Sequence edits in a minibinder against a DUF5666 domain-containing protein

The target was a DUF5666 domain-containing protein from Pseudomonadota.

Target sequence, possibly a single domain of the protein: MSGSSGSSGGIGFSSGASSCDSLVITTQLNSPKPAVVERIDVGDELDVRTMQVGSTTTVVAMHDGELAGGIASPDVQKLRECIADGTNYVATVIGKSDGQVTVRVSAR

Starting minibinder sequence: SRKVAEIKRLLRQKKFQEAARIYREFKAEFERRMRAEAGSMSEGELALYQLILNHLTMVFERVEQGASLSDKEVEQLILQVRFLA

Computed backbone of the complex, before any changes:
């Protein structure tokens, strides 16, 4: 009973919440939005949330309620699972150059 | 921009048929932009844009056929339209 079996184990991961708290992803934003990007600086924390597109869950970074870009790292599957399980994430801006934005995603 | 703001306003006011009309104009503009810019985009980026565009188009077609949208659905559509903008 893997999905609802949080009661018998929830065992797709070693311990769920604790591995989610240590998850870190460094990546560039996908499709960065110029109008939002021009207003963010290195060190800013972007809110991480999901965006449902039909049956597909995508992950996006938000600055003050405005979409800054997408998060599509190879590790995003684990990130999606952890967000669904209740872990809150921020994407801290660590680099900005030529319209590209590099973020570090980590638990709040 | 102006079309995105108008779609957002109309969806939140539950004026779904009007939002669908503006979406058709937005879609035509977006498709022209993608044809002009596709050579400078990664495969993943283009696939994501196409996924979102296809979903929005399907939802607005259902709206034109009389479907209504919940508040949660409205907010997700707004986010999706802004992603394409």
């Amino acid at each position: 009973m893997s999905g609802s079996s949080g009661s018998s184990g929830g065992i797709g991961f070693s311990s769920g919440a604790s591995s989610c708290d240590s998850l870190v992803i460094t990546t560039q934003l996908n499709s960065p939005k110029p109008a939002v990007v021009e207003r963010i600086d290195v060190g800013d924390e972007l809110d991480v949330r999901t965006m449902q597109v039909g049956s597909t869950t995508t992950v996006v970074a938000m600055h003050d309620g405005e979409l800054a870009g997408g998060i599509a790292s190879p590790d995003v599957q684990k990130l999606r699972e952890c967000i669904a399980d209740g872990t809150n994430y921020v994407a801290t801006v660590i680099g900005k150059s030529d319209g590209q934005v590099t973020v570090r995603v980590s638990a709040r | 921009s102006r079309k995105v703001a108008e779609i957002k306003r109309l969806l939140r006011q539950k004026k779904f048929q009007e939002a669908a009309r503006i979406y058709r104009e937005f879609k035509a503009e977006f498709e022209r932009r993608m044809r002009a810019e596709a050579g400078s985009m990664s495969e993943g980026e283009l696939a994501l844009y196409q996924l979102i565009l296809n979903h929005l188009t399907m939802v607005f077609e259902r709206v034109e056929q009389g479907a209504s949208l919940s508040d949660k659905e409205v907010e997700q559509l707004i986010l999706q339209v802004r992603f394409l903008a």

All structures and binding outcomes described here were predicted computationally, and none was measured in an experiment.

The first candidate carried E45R, in helix 3 of the binder, and ranked far lower than the starting design, which served as the reference. The original glutamate had been hydrogen bonded to S31, in a loop of the target, reaching both its side chain and its backbone. With arginine, no reliable bound arrangement emerged. Glutamate accepts hydrogen bonds, whereas arginine is a longer, positively charged donor, so it probably could not meet the loop in the same way. E45 was kept.

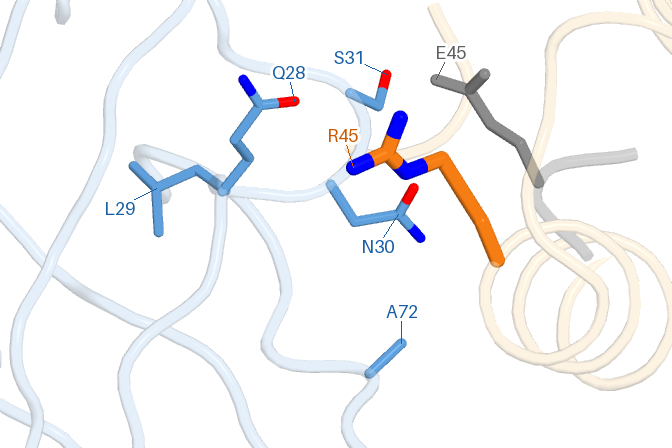
Close-up of E45R, with the old side chain in gray, the new one in orange, and target residues Q28, L29, N30, S31 and A72 in blue. In every panel, a dashed line is a polar contact in that particular model; the text follows the consensus of the predictions, so the two can differ.

L51S, further along helix 3, was predicted to impair binding. In the reference, the leucine rested against V53 and T56, both in strands of the target. The serine variant could not be placed on the target with confidence, but a likely explanation is that so short a side chain left the nonpolar parts of those residues uncovered. The edit was dropped.

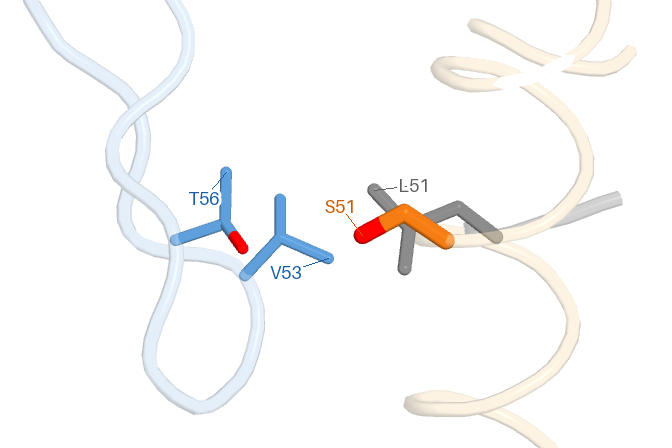
The binder edit L51S beside target residues V53 and T56.

With L48R, also in helix 3, predicted binding was much weaker. Binder L48 had lain against the strand residue T58 of the target, and the position of the edited binder was uncertain. Arginine may have been too long for this spot, and its charge would be costly to shield from water against a neutral threonine. The reference kept its leucine.

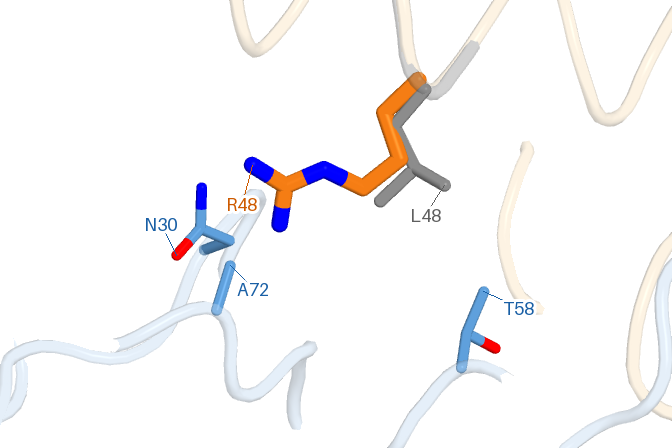
L48R laid onto the reference pose, with target residues N30, T58 and A72.

The next candidate, L51M, left predicted binding essentially unchanged. The binder's new methionine touched target V53 and T56, just as the leucine had. The two side chains are hydrophobic and similar in volume, which suggests that covering this patch mattered more than the branched shape of leucine. Since it offered no clear gain, the edit was not carried forward.

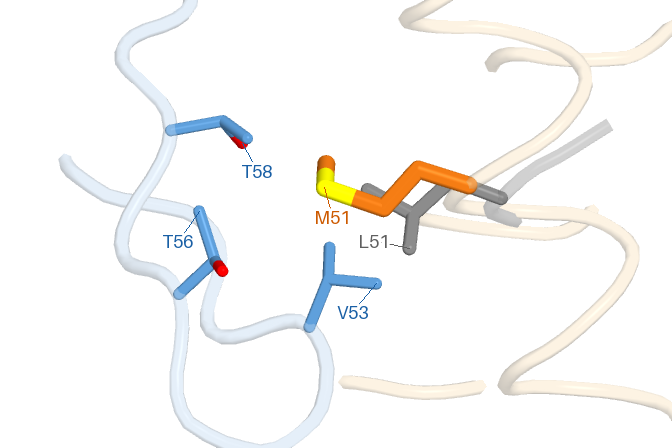
L51M in the binder, shown with V53, T56 and T58 of the target.

I52N, at the adjacent position of helix 3, underperformed in silico by a wide margin. The isoleucine had made a hydrophobic contact with target V53, while the asparagine variant gave no dependable model of the complex. A valine side chain offers no hydrogen bonding partner to an amide, so the edit plausibly exchanged good nonpolar packing for an unsatisfied polar group. Binder I52 stayed.

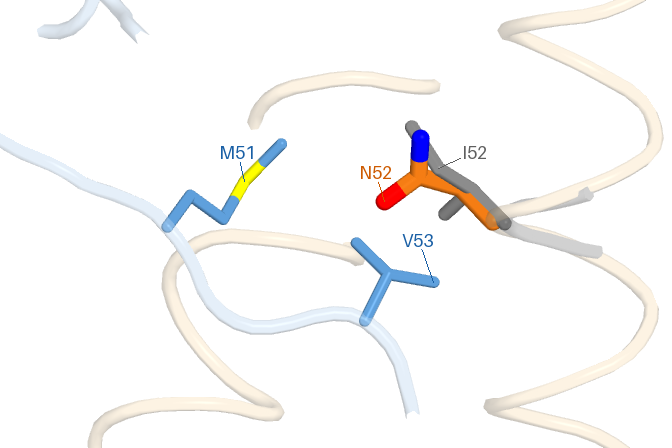
I52N superimposed on the reference pose, near target M51 and V53.

Predicted binding was reduced by L51P. Whether proline retained any of the leucine's contact with target V53 and T56 was unclear, because the binding geometry was poorly defined. Proline has a shorter reach and lacks the backbone NH that helical hydrogen bonding requires, so it may have both uncovered the patch and distorted helix 3. The starting design remained the reference.

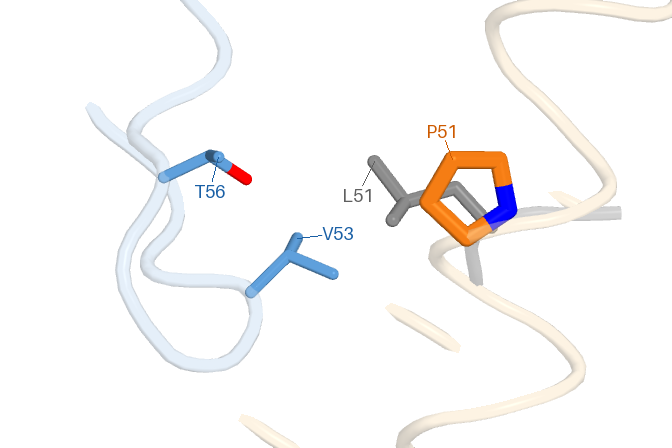
The site of L51P, with target residues V53 and T56.

The candidate bearing H55Y, one turn further along helix 3, ranked lower than the reference. Binder H55 had sat against target V53 and G54 and formed a hydrogen bond with the backbone of G54, a loop residue. No trustworthy placement was found for the tyrosine variant. Although tyrosine is also aromatic, its polar group lies much farther out, and it probably could not reproduce that bond. The edit was set aside.

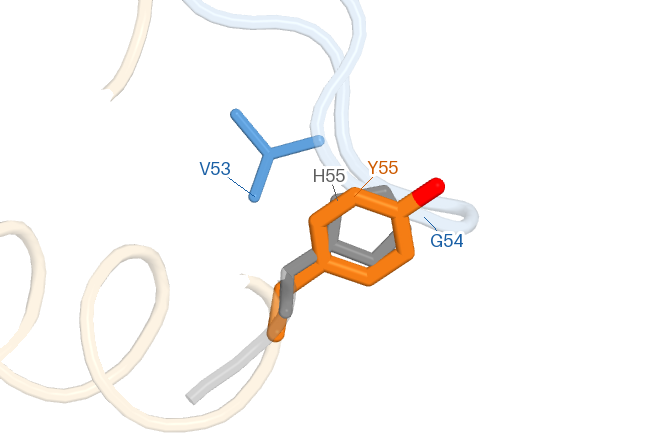
H55Y shown next to V53 and G54 of the target.

At the same position, H55V was predicted to impair binding severely. Here too the model was too uncertain to reveal new contacts. A valine side chain cannot hydrogen bond to the backbone of target G54, and it is also short and a relatively poor helix former. Losing the ring's packing surface as well as the bond could explain why it fared worse than tyrosine. Histidine was retained.

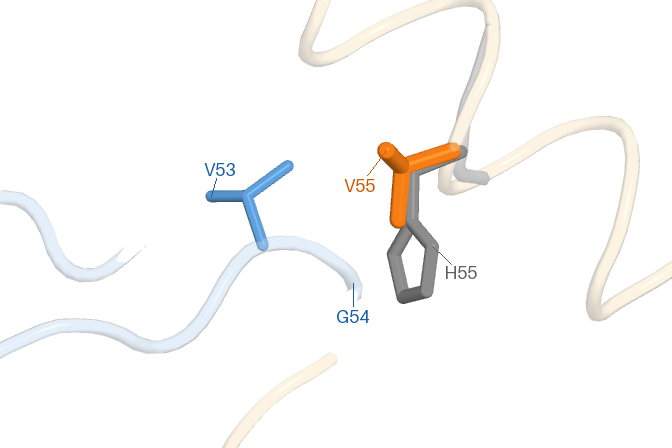
H55V overlaid on the reference pose, alongside target V53 and G54.

The candidate with L51H outperformed the reference in silico. Histidine preserved the packing that leucine had made against target V53 and T56, and it added hydrogen bonds to the backbone of V53 and to T56. This part of the target thus presented polar groups alongside its nonpolar surface. Leucine and methionine covered the surface, serine and proline were probably too short to do so, and histidine appeared to combine enough bulk with well-placed ring nitrogens. The L51H design became the reference.

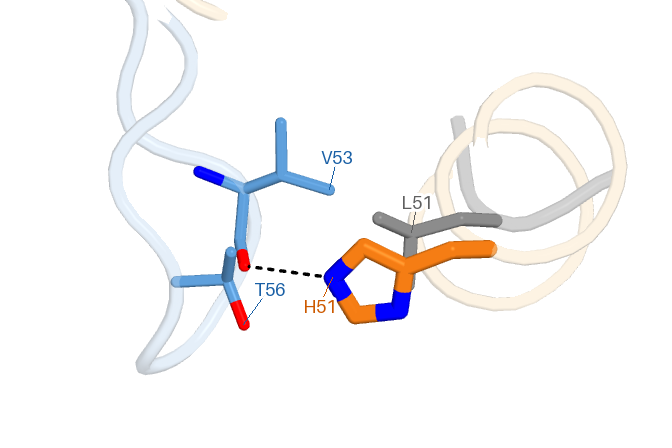
The binder edit L51H with target residues V53 and T56.

L79F, in helix 4, ranked far below this new reference. Binder L79 had been nestled among the target's strand residues M51, M62 and L67, and the phenylalanine variant had no well-defined binding mode. Because both side chains are hydrophobic, the likely difficulty was shape: a large, rigid ring may not have fitted where leucine did. The edit was discarded.

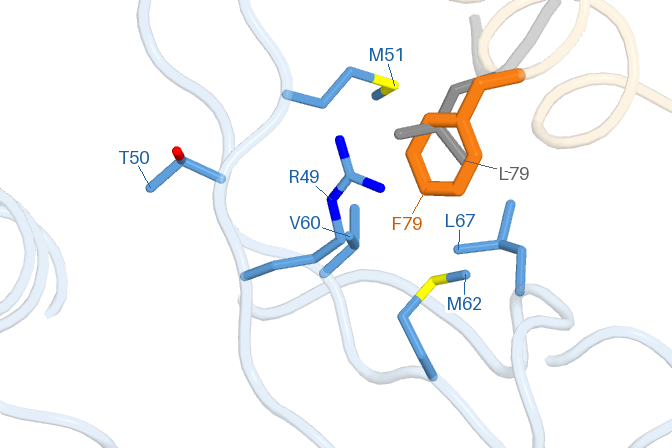
L79F and nearby target residues, including M51, V60, M62 and L67.

Back in helix 3, H51D made predicted binding much weaker. The histidine had both packed against and hydrogen bonded to target V53 and T56, whereas the contacts of aspartate could not be established. Aspartate is short, negatively charged and normally unable to donate a hydrogen bond from its side chain. Together with the serine result, this suggested that polarity without sufficient bulk did not suit the site. Binder H51 remained in place.

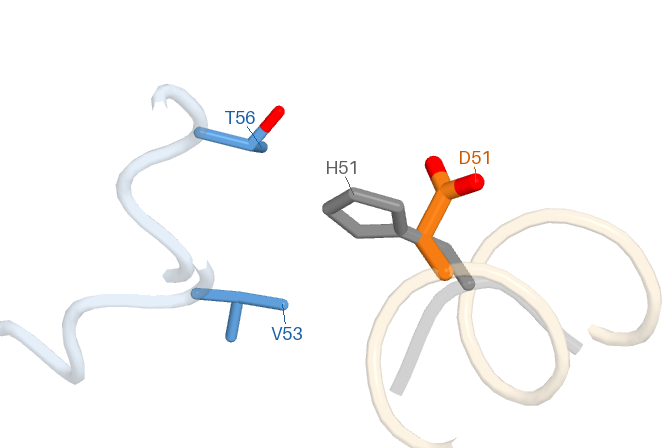
H51D viewed with V53 and T56 of the target.

F83Y, near the end of helix 4, was predicted to improve binding greatly. The phenylalanine had contacted a broad stretch of the target, made up of S31, M51, V60, L67 and G70, while its backbone formed a hydrogen bond with target K33. Tyrosine made the same contacts, so they do not explain the gain. Its hydroxyl might suit the polar loop at the edge of this hydrophobic patch, but no new hydrogen bond was seen. F83Y joined L51H in the reference.

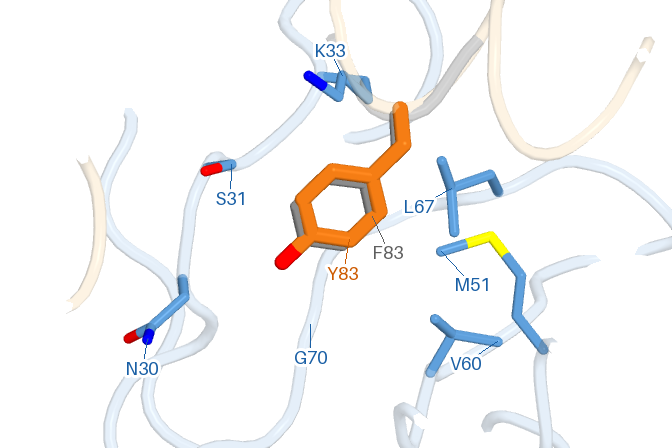
F83Y among target residues N30, S31, K33, M51, V60, L67 and G70.

With R82M, at the neighbouring position in helix 4, predicted binding was much stronger. The arginine had formed a salt bridge with target E66, whereas methionine lay against both E66 and L67 on that strand. Other contacts shifted too. Binder K8, in helix 1, took over the salt bridge to E66, and binder H55 recovered the hydrogen bond to the backbone of target G54 that it had made in the starting design. Meanwhile, binder L79 lost touch with target L67.

One reading is that methionine supplied useful nonpolar packing while lysine kept the target's charge paired, so removing the original salt bridge cost little. These shifts occurred together, and their separate contributions could not be told apart. The reference now carried L51H, F83Y and R82M.

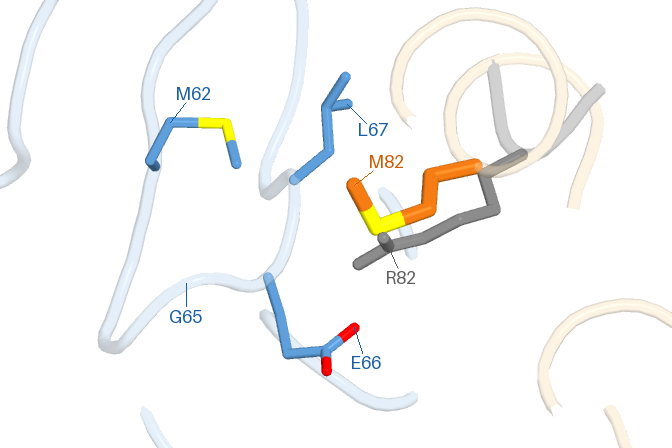
R82M with target residues M62, G65, E66 and L67.

E25A, in helix 2, ranked about level with the reference. Neither the glutamate nor the alanine made a persistent contact with the target. Alanine is well suited to helices, and removing a charge away from the interface presumably left the binding surface as it was. The edit was not adopted.

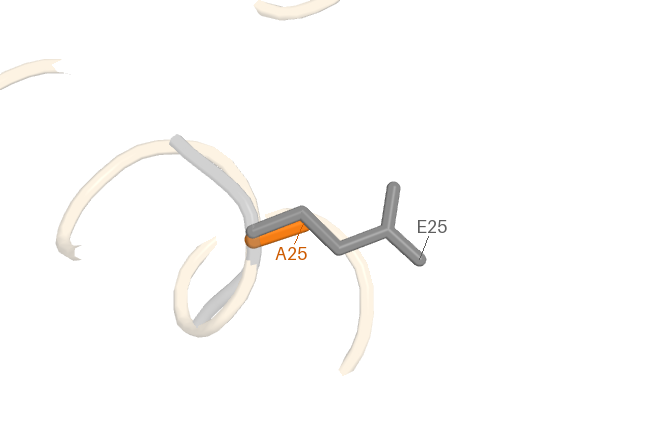
Close-up of E25A, with no target residue near enough to be drawn.

For Q65A, in helix 3, predicted binding was practically unchanged. This binder position had no lasting interaction with the target before or after the edit, so shortening the side chain probably removed nothing on which the interface depended. The reference kept its glutamine.

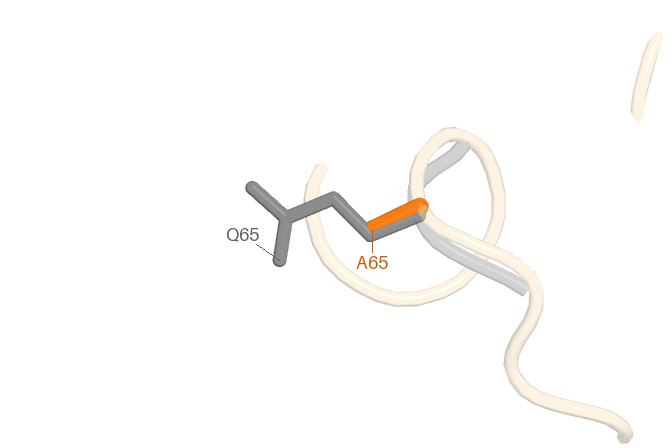
The binder edit Q65A, with no target residue within drawing range.

The candidate with M58K, also in helix 3, performed about as well as the reference in silico. Neither methionine nor lysine engaged the target consistently. Elsewhere, binder E45 gained a packing contact with target S31, without any evident benefit. The added charge was probably tolerated because it lay outside the contact surface, and the edit was not carried forward.

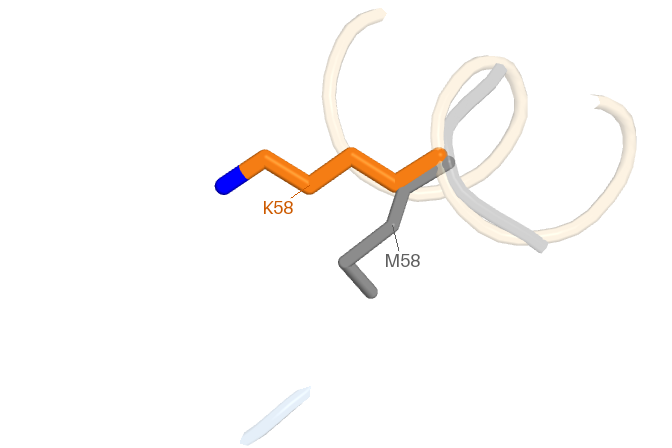
The site of M58K, where no target residue lies close enough to be shown.

The best design overall combined L51H, R82M and F83Y. It ranked far higher than the starting design, and its interface was predicted with confidence.

Final minibinder sequence: SRKVAEIKRLLRQKKFQEAARIYREFKAEFERRMRAEAGSMSEGELALYQHILNHLTMVFERVEQGASLSDKEVEQLILQVMYLA

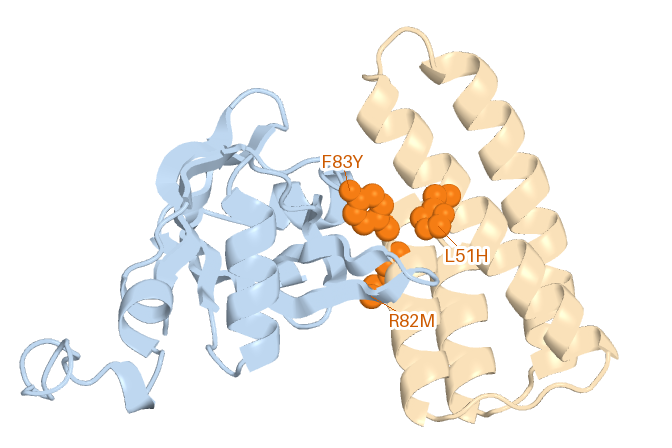
The whole final complex, with the target in pale blue, the binder in pale orange, and the side chains changed by L51H, R82M and F83Y as orange spheres.

Taken together, the predictions favored a binder that met this target with helices 3 and 4. On helix 3, they favored a hydrophobic I52 against target V53, flanked by histidines at binder positions 51 and 55 that could both pack on that valine and hydrogen bond to the nearby target backbone. At the target loop containing S31 and K33, the modelled interface used binder E45 and Y49 as hydrogen bonding partners, although Y49 was never varied. Leucine was also strongly preferred to arginine at binder position 48, even though its contact with target T58 was not among those of the final model.

On helix 4, the predictions favored leucine at position 79 against target M51 and M62, tyrosine at 83 across the patch around target M51, V60 and L67, and methionine at 82 beside target E66 and L67, with binder K8 pairing with the charge of E66. Binder Q76 and Q80 hydrogen bonded to the backbone of target Q52 in both the starting and final models, but no alternatives were tried there.

The predictions disfavored arginine at binder positions 45 and 48, short polar residues or proline at 51, asparagine at 52, tyrosine or valine at 55, and a bulky ring at 79. The edits at binder positions 25, 58 and 65, outside the interface, made little difference. In general, predicted binding was strongest when side chains kept the target's nonpolar surface covered while also offering partners to the polar groups along its edges.